Target, a DUF6941 family protein from Bacillus: MPRISSFMYCAIDDEGNNEMTTSINPDYIPGNYTFYSTFSIVDLKADRSYLLRLEFKDPNEEQVFITEDQKLESPVEDKVKKKHVGVLVNFEYKNVPLKQEGLYTTAVYVDNELIGDFTIPVYKGREDNE

Starting design, a 66-residue minibinder: SPDSESSRYVFEVPSADGAGGVKRIAVPSVREILPDGPVEVRMYLAAGDVTLQEFFAAVRAARRAQ

The predicted pose of the binder on its target:
């Protein structure tokens, strides 16, 4: 059964680099926001495919969005067959409605089984506008 | 889905093995606009012996090619 060995939420800096982040801090709530995540899925069998699906939920456990199933396929190297492999995945989530502050969750499914739940706090930025 | 598209990019990125060379990384991507509008999701994927540093370099290059 494939598992997630690491998961991080990311921001993108002015140079386009991914940087790990521990919160989303919008200037306004409610509003539409863009954020990112990167994670690893390990123990995939190299000779089969899997279906990946993500669900993002608000602090009340209500769905904000769900993706379609995406096919995960690993290349099979000519020298080695039938091995377990890993994949790195980076997601960009654009125009996501964040309607309230609190703890949001990304749920990751492989072949319809939940393999991880990951939290990101969302709190309005305190900024110079107070 | 009619609002889905996929691409496959291959980029040369600095190798993280300390040898100072480059590594060619295939980064398939899928973009979809979800049915509930306006949320848009894009996934980048790399399989095999790819470090996180190499993956991020390839994703950054792919993002610029969008």
């Amino acid at each position: 059964m494939p598992r997630i060995s690491s998961f991080m939420y990311c921001a993108i800096d002015d140079e386009g680099n991914n940087e790990m982040t521990t919160s989303i801090n919008p200037d306004y709530i409610p509003g539409n926001y863009t954020f990112y995540s990167t994670f690893s899925i390990v123990d995939l069998k190299a000779d089969r495919s899997y279906l990946l699906r993500l669900e993002f939920k608000d602090p009340n456990e209500e769905q904000v969005f769900i993706t379609e199933d995406q096919k995960l396929e690993s290349p099979v190297e000519d020298k080695v067959k039938k091995k377990h492999v890993g994949v790195l995945v980076n997601f960009e989530y654009k125009n996501v409605p964040l309607k309230q502050e609190g703890l949001y969750t990304t749920a990751v499914y492989v072949d319809n089984e939940l393999i991880g739940d990951f939290t990101i706090p969302v709190y309005k930025g305190r900024e110079d506008n107070e | 889905s009619p609002d889905s598209e996929s691409s496959r990019y291959v980029f040369e990125v600095p190798s993280a093995d300390g040898a100072g060379g480059v590594k060619r990384i295939a980064v398939p991507s899928v973009r979809e606009i979800l049915p509930d509008g306006p949320v848009e999701v894009r996934m980048y994927l790399a399989a095999g012996d790819v470090t996180l540093q190499e993956f991020f370099a390839a994703v950054r290059a792919a993002r610029r090619a969008q």

The site runs along a target strand. Binder residues 40 to 48 pair with it through backbone hydrogen bonds to target K94, E92, N90, L88 and G86, while the binder's helix lies across the neighbouring sheet. All structures and changes in binding are computed, not measured. Replacements always name binder residues.

## Round 1

S1H alters the terminus, which grazes target E68, and F55L a helix residue resting on target T38, L88, V89 and N90. Relative to the start, the predicted interaction is neither stronger nor weaker. H1 meets E68 and L55 keeps only L88, so the ring may be dispensable, or the effects may cancel.

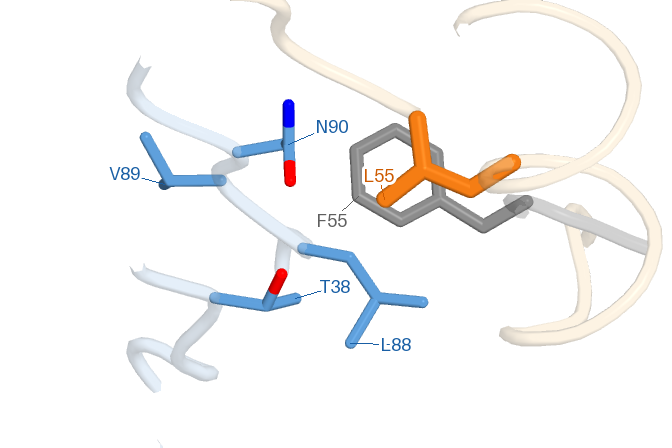
F55L beside target T38, L88, V89 and N90, with the old side chain gray, the new one orange and the target blue. Here and below, any dashes link polar atoms that lie close in one sampled model; the discussion ignores those that don't recur across predictions.

## Round 2

S6T changes a loop residue away from the target, and P38L a loop proline against target N95. With both, the binder is predicted to hold just as firmly. T6 stays clear and L38 hydrogen-bonds to N95 through its backbone, which needs no particular side chain.

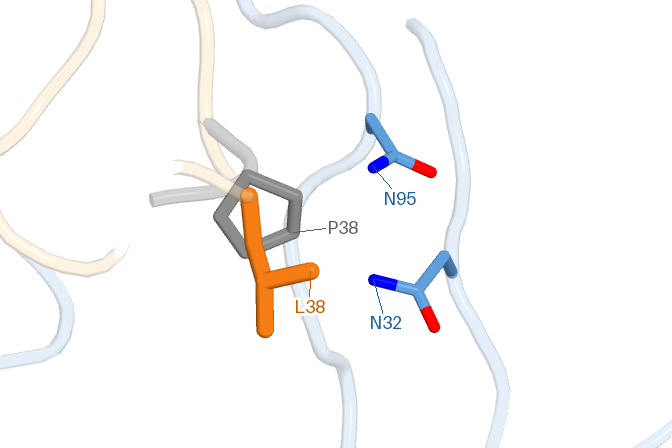
P38L with target N32 and N95.

## Round 3

V30A shortens a strand residue touching target Q70, and F55W enlarges the ring over target L88. Afterwards, the modelled grip is looser than the start's. A30 scarcely reaches Q70 and W55 loses target T38; either loss could be responsible.

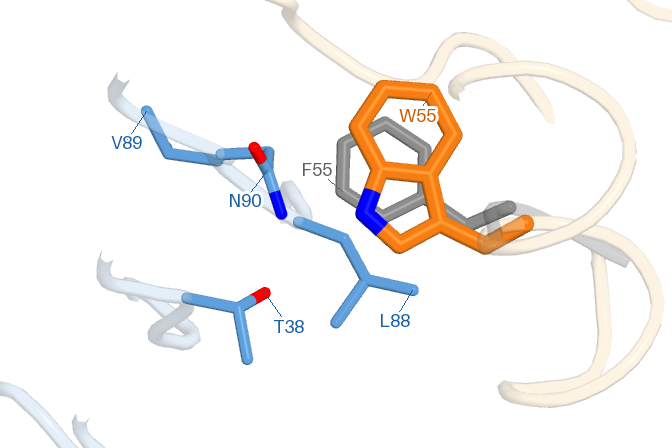
F55W with target T38, L88, V89 and N90.

## Round 4

G48H replaces the loop glycine bonded to target G86, and V50L a residue skimming target L88. The predicted interaction weakens. H48 keeps the backbone bond and adds contact with G86 and V87, while L50 still skims L88. The new contacts do not explain the decline, though the loop may need glycine's flexibility.

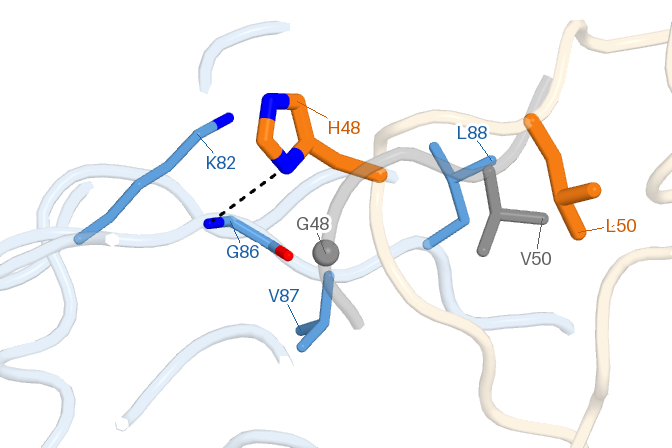
G48H and V50L near target K82, G86, V87 and L88, with the old binder laid onto the new pose.

## Round 5

L34I changes a loop residue on target F65, and F55M the ring over target L88. The binder is expected to hold much less firmly. I34 adds target P97 and M55 loses only target T38, too little to explain so large a drop.

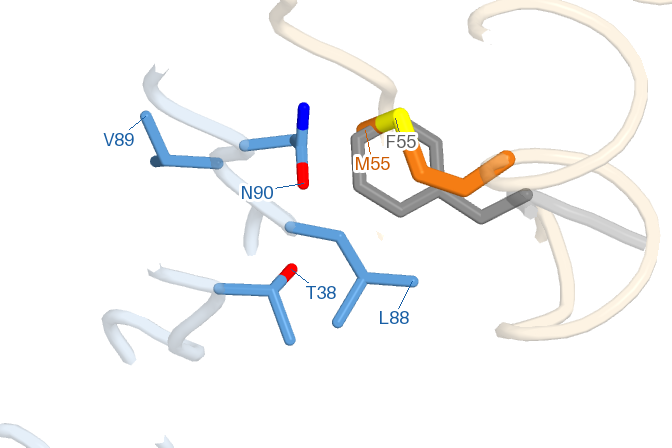
F55M with target T38, L88, V89 and N90.

## Round 6

E32K reverses a strand charge that hydrogen-bonds to target Q70 and the E68 backbone, close to E68's own negative charge. V39I enlarges a loop residue on target F65 and V96. The modelled grip tightens, and this design becomes the current lead. K32 forms a salt bridge with E68, and I39 also reaches target P97. Relieved repulsion and fuller nonpolar packing may both contribute.

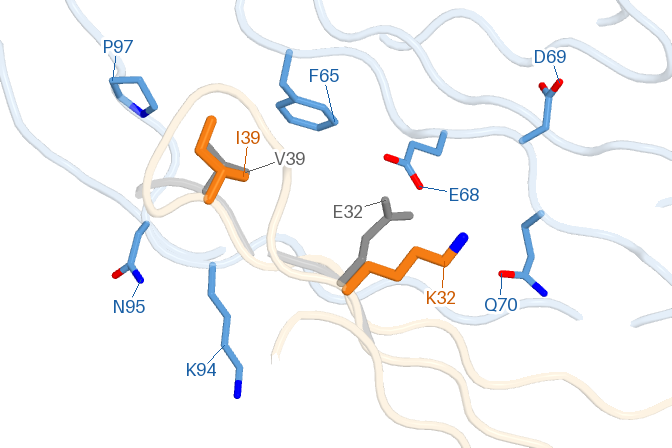
V39I and E32K with target F65, E68, Q70 and P97.

## Round 7

P35G replaces a loop proline brushing target E68, and Y44K a strand residue lying against target E92. Relative to the current lead, the predicted interaction is far weaker. G35 loses contact, and K44 keeps its backbone bond to target N90 but forms no salt bridge with E92. The lost ring and a floppier loop are both plausible causes.

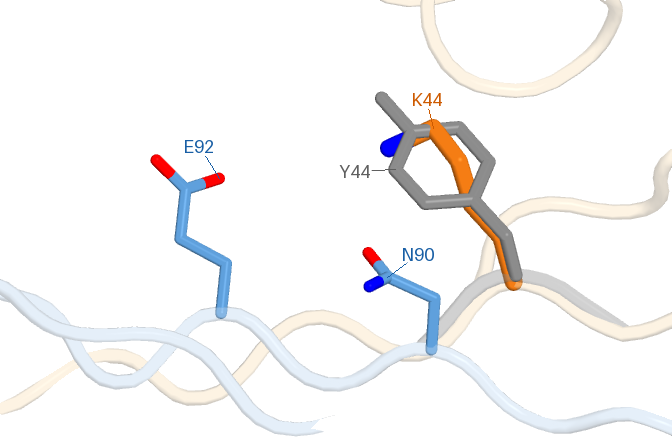
Y44K with target N90 and E92.

## Round 8

I39F puts a ring against target F65, V96 and P97, and Y44F removes the hydroxyl from the ring beside target E92. The binder is predicted to hold much less firmly. Both keep their partners, F39 adding target N95 and F44 leaning on N90. Yet binder V30 and V41 lose contacts, hinting that the bulkier F39 shifts the fit; the hydroxyl may also matter.

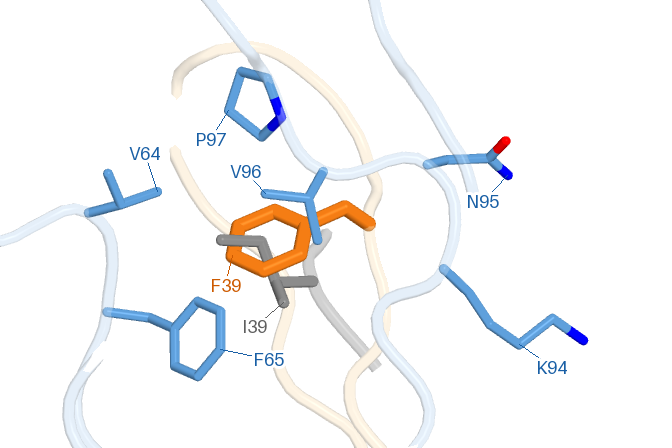
I39F with target F65, N95, V96 and P97.

## Round 9

P38S replaces the proline whose backbone now bonds to target N95, and F56N a helix ring on target N18 and T38. The modelled grip becomes far looser. S38 loses its bond, and N56 hydrogen-bonds to N18 but leaves T38. One polar bond probably makes a poor substitute for a ring's broad surface.

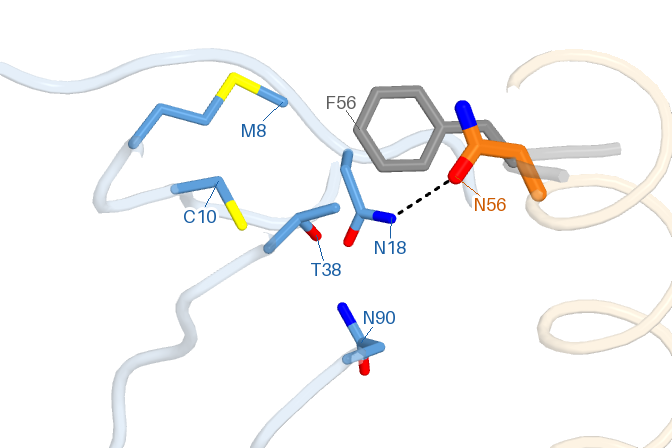
F56N with target M8, C10, N18 and T38.

## Round 10

A26R changes a strand residue away from the target, and A47W a small strand residue touching only target P75. The predicted interaction strengthens, making this the current lead. R26 has no lasting contact, whereas W47 spreads across target L44, L72, E73, S74, P75, V85 and V87. The indole likely covers a largely nonpolar patch that alanine left open, although it is not tested alone.

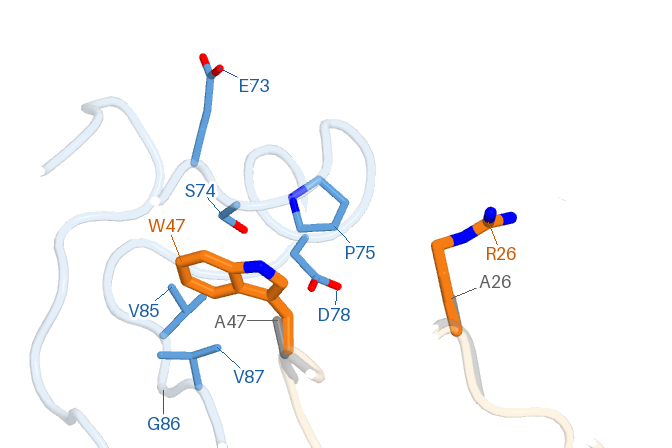
A47W and A26R, with target E73, S74, P75, V85 and V87.

## Round 11

D36W changes a loop residue clear of the target, and W47I shrinks the side chain covering that patch. The binder is expected to hold much less firmly. W36 stays clear, while I47 gives up target L44, S74 and V85. This suggests that the patch needs breadth as well as hydrophobicity.

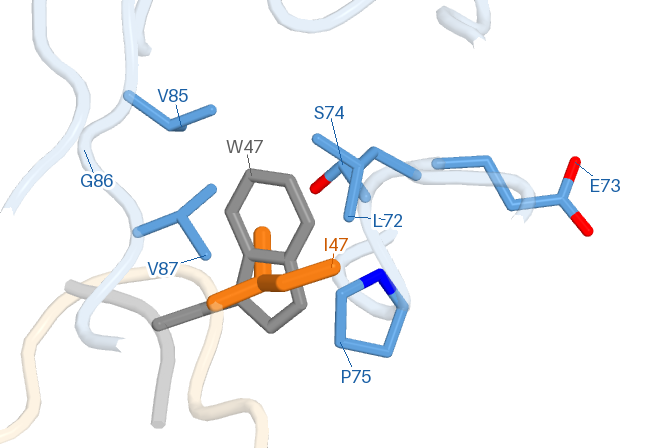
W47I with target L72, S74, P75, V85 and V87.

## Round 12

V30I extends the residue on target Q70, and F56W the ring now on target M8, N18 and T38. The modelled grip is about as tight as the current lead's, which stays. Both keep their partners, and W56 adds a hydrogen bond to T38. These sites seem to accept larger side chains of the same kind.

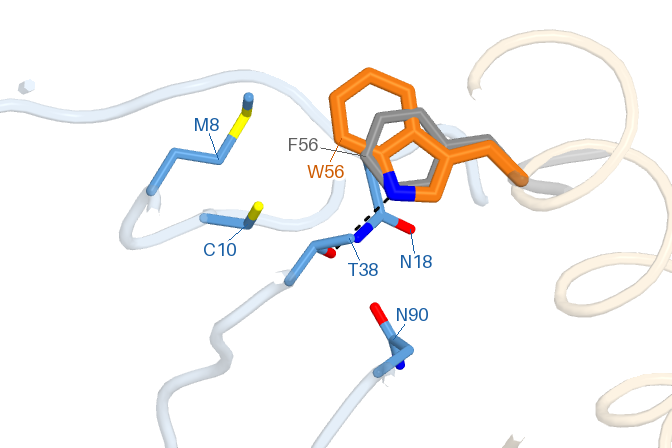
F56W with target M8, N18 and T38.

## Round 13

V50F enlarges a loop residue now touching target L88. R63Q replaces a helix arginine that contacts target I12, bonds to the G16 backbone and forms a salt bridge with E92. The predicted interaction weakens. Both new residues merely graze the target; neutral, shorter glutamine probably cannot span G16 and E92.

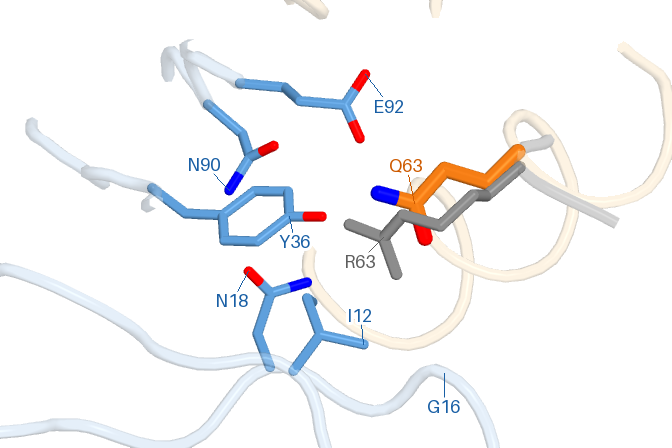
R63Q with target I12, G16 and E92.

## Round 14

Y44L removes the ring beside target E92, and V50M lengthens the residue on target L88. The binder is predicted to hold much less firmly. L44 keeps its backbone bond but leaves E92, and M50 hardly meets L88. With rounds 7 and 8, this suggests a preference for tyrosine itself.

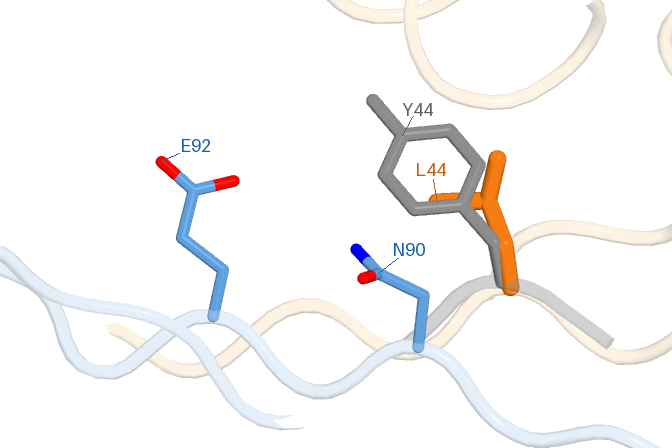
Y44L with target N90 and E92.

## Round 15

L34K puts a charge on the residue against target F65, and A46E on the strand residue paired with target L88. The modelled grip becomes far looser. K34 abandons F65, while E46 keeps only the backbone bond. Charges probably suit these nonpolar neighbours poorly.

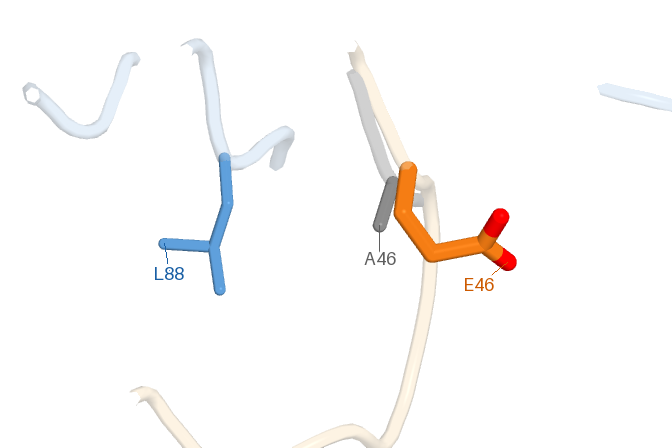
A46E with target L88.

## Round 16

D36L changes the loop residue clear of the target, and R63I the arginine linking target G16 and E92. The predicted interaction is weaker. Neither new residue makes steady contact, so the loss of arginine's polar bonds is the likelier cause.

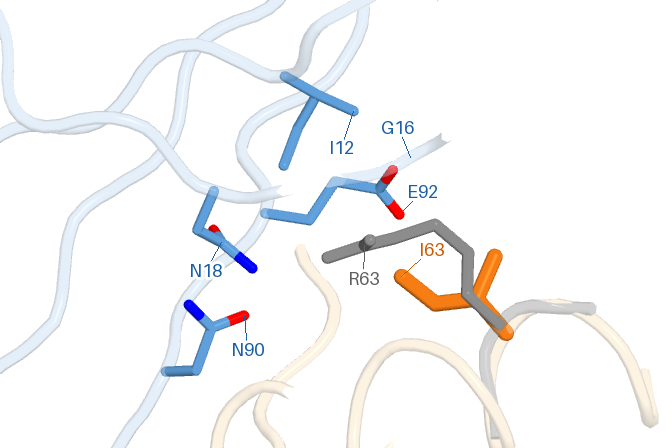
R63I with target I12, G16 and E92.

## Round 17

V30K replaces the valine on target Q70, and F56Y adds a hydroxyl to the ring on target M8, N18 and T38. The binder is expected to hold much less firmly. K30 loses Q70, while Y56 makes the same contacts as the tolerated W56, casting suspicion on the lysine.

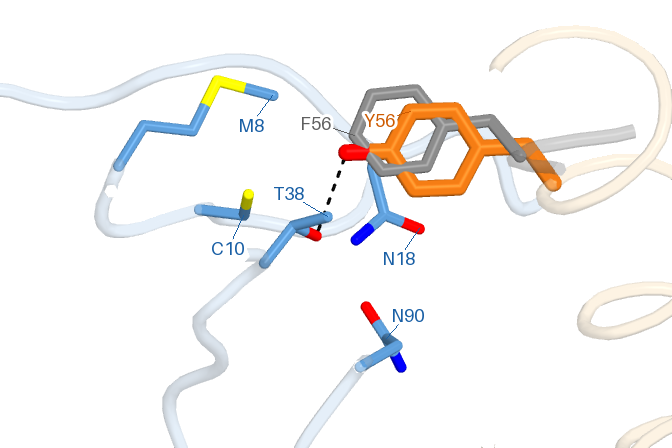
F56Y with target M8, N18 and T38.

## Round 18

P38W replaces the proline bonded to target N95, and R63Y the arginine bridging to target E92. The modelled grip becomes far looser. W38 keeps the backbone bond. Y63 touches target I12, Y36 and E92 and hydrogen-bonds to N18 and N90, but these seemingly cannot replace the charge pair. W38 may share the blame.

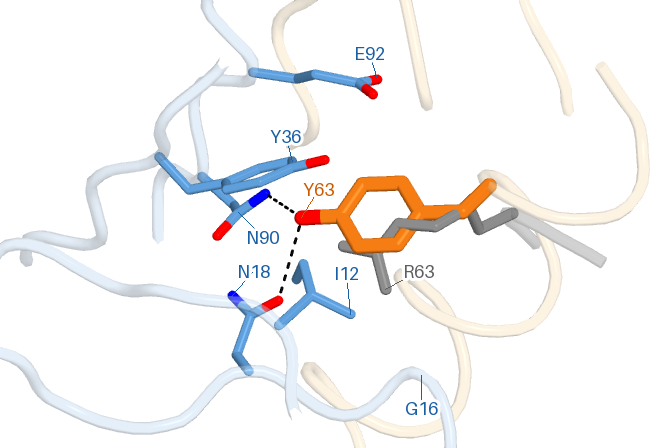
R63Y with target I12, N18, Y36, N90 and E92.

## Round 19

D36T changes the loop residue clear of the target, and V59W a helix valine on target N90. The predicted interaction is far weaker. T36 stays clear and W59 adds target Y36, but binder V30, P38 and Y44 lose contacts, perhaps because the bulky ring displaces the binder.

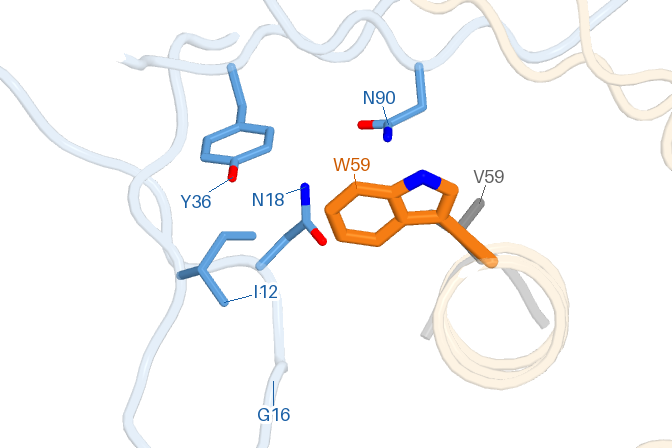
V59W with target Y36 and N90.

## What the predictions favor

The best design overall comes from round 10. It carries A26R, E32K, V39I and A47W, and is predicted to bind far more strongly than the start.

Final design: SPDSESSRYVFEVPSADGAGGVKRIRVPSVRKILPDGPIEVRMYLAWGDVTLQEFFAAVRAARRAQ

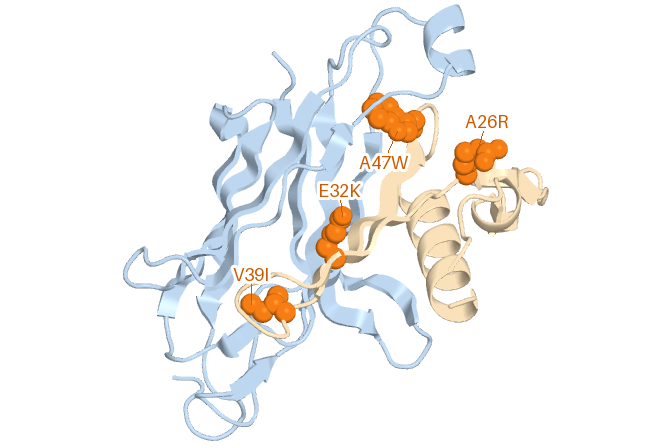
The final complex, target pale blue and binder pale orange, with the replaced side chains as orange spheres.

The predictions favor a binder strand paired with target G86 to K94, carrying tyrosine at 44 beside target E92 and a broad tryptophan at 47 over target L72, P75 and V87. From the helix, they favor arginine at 63 linking target G16 and E92, phenylalanine at 55, a large ring at 56 and compact valine at 59.

Aliphatic residues suit binder positions 30, 34 and 39, against target Q70, F65 and V96. Lysine at 32 may help chiefly by removing an acid near target E68, since its salt bridge is absent from the final model.

Because replacements come in pairs, these assignments remain inferences. The predictions argue against charges at binder 30, 34 and 46, extra bulk at 39, 48, 50 and 59, and giving up binder Y44, W47 or R63.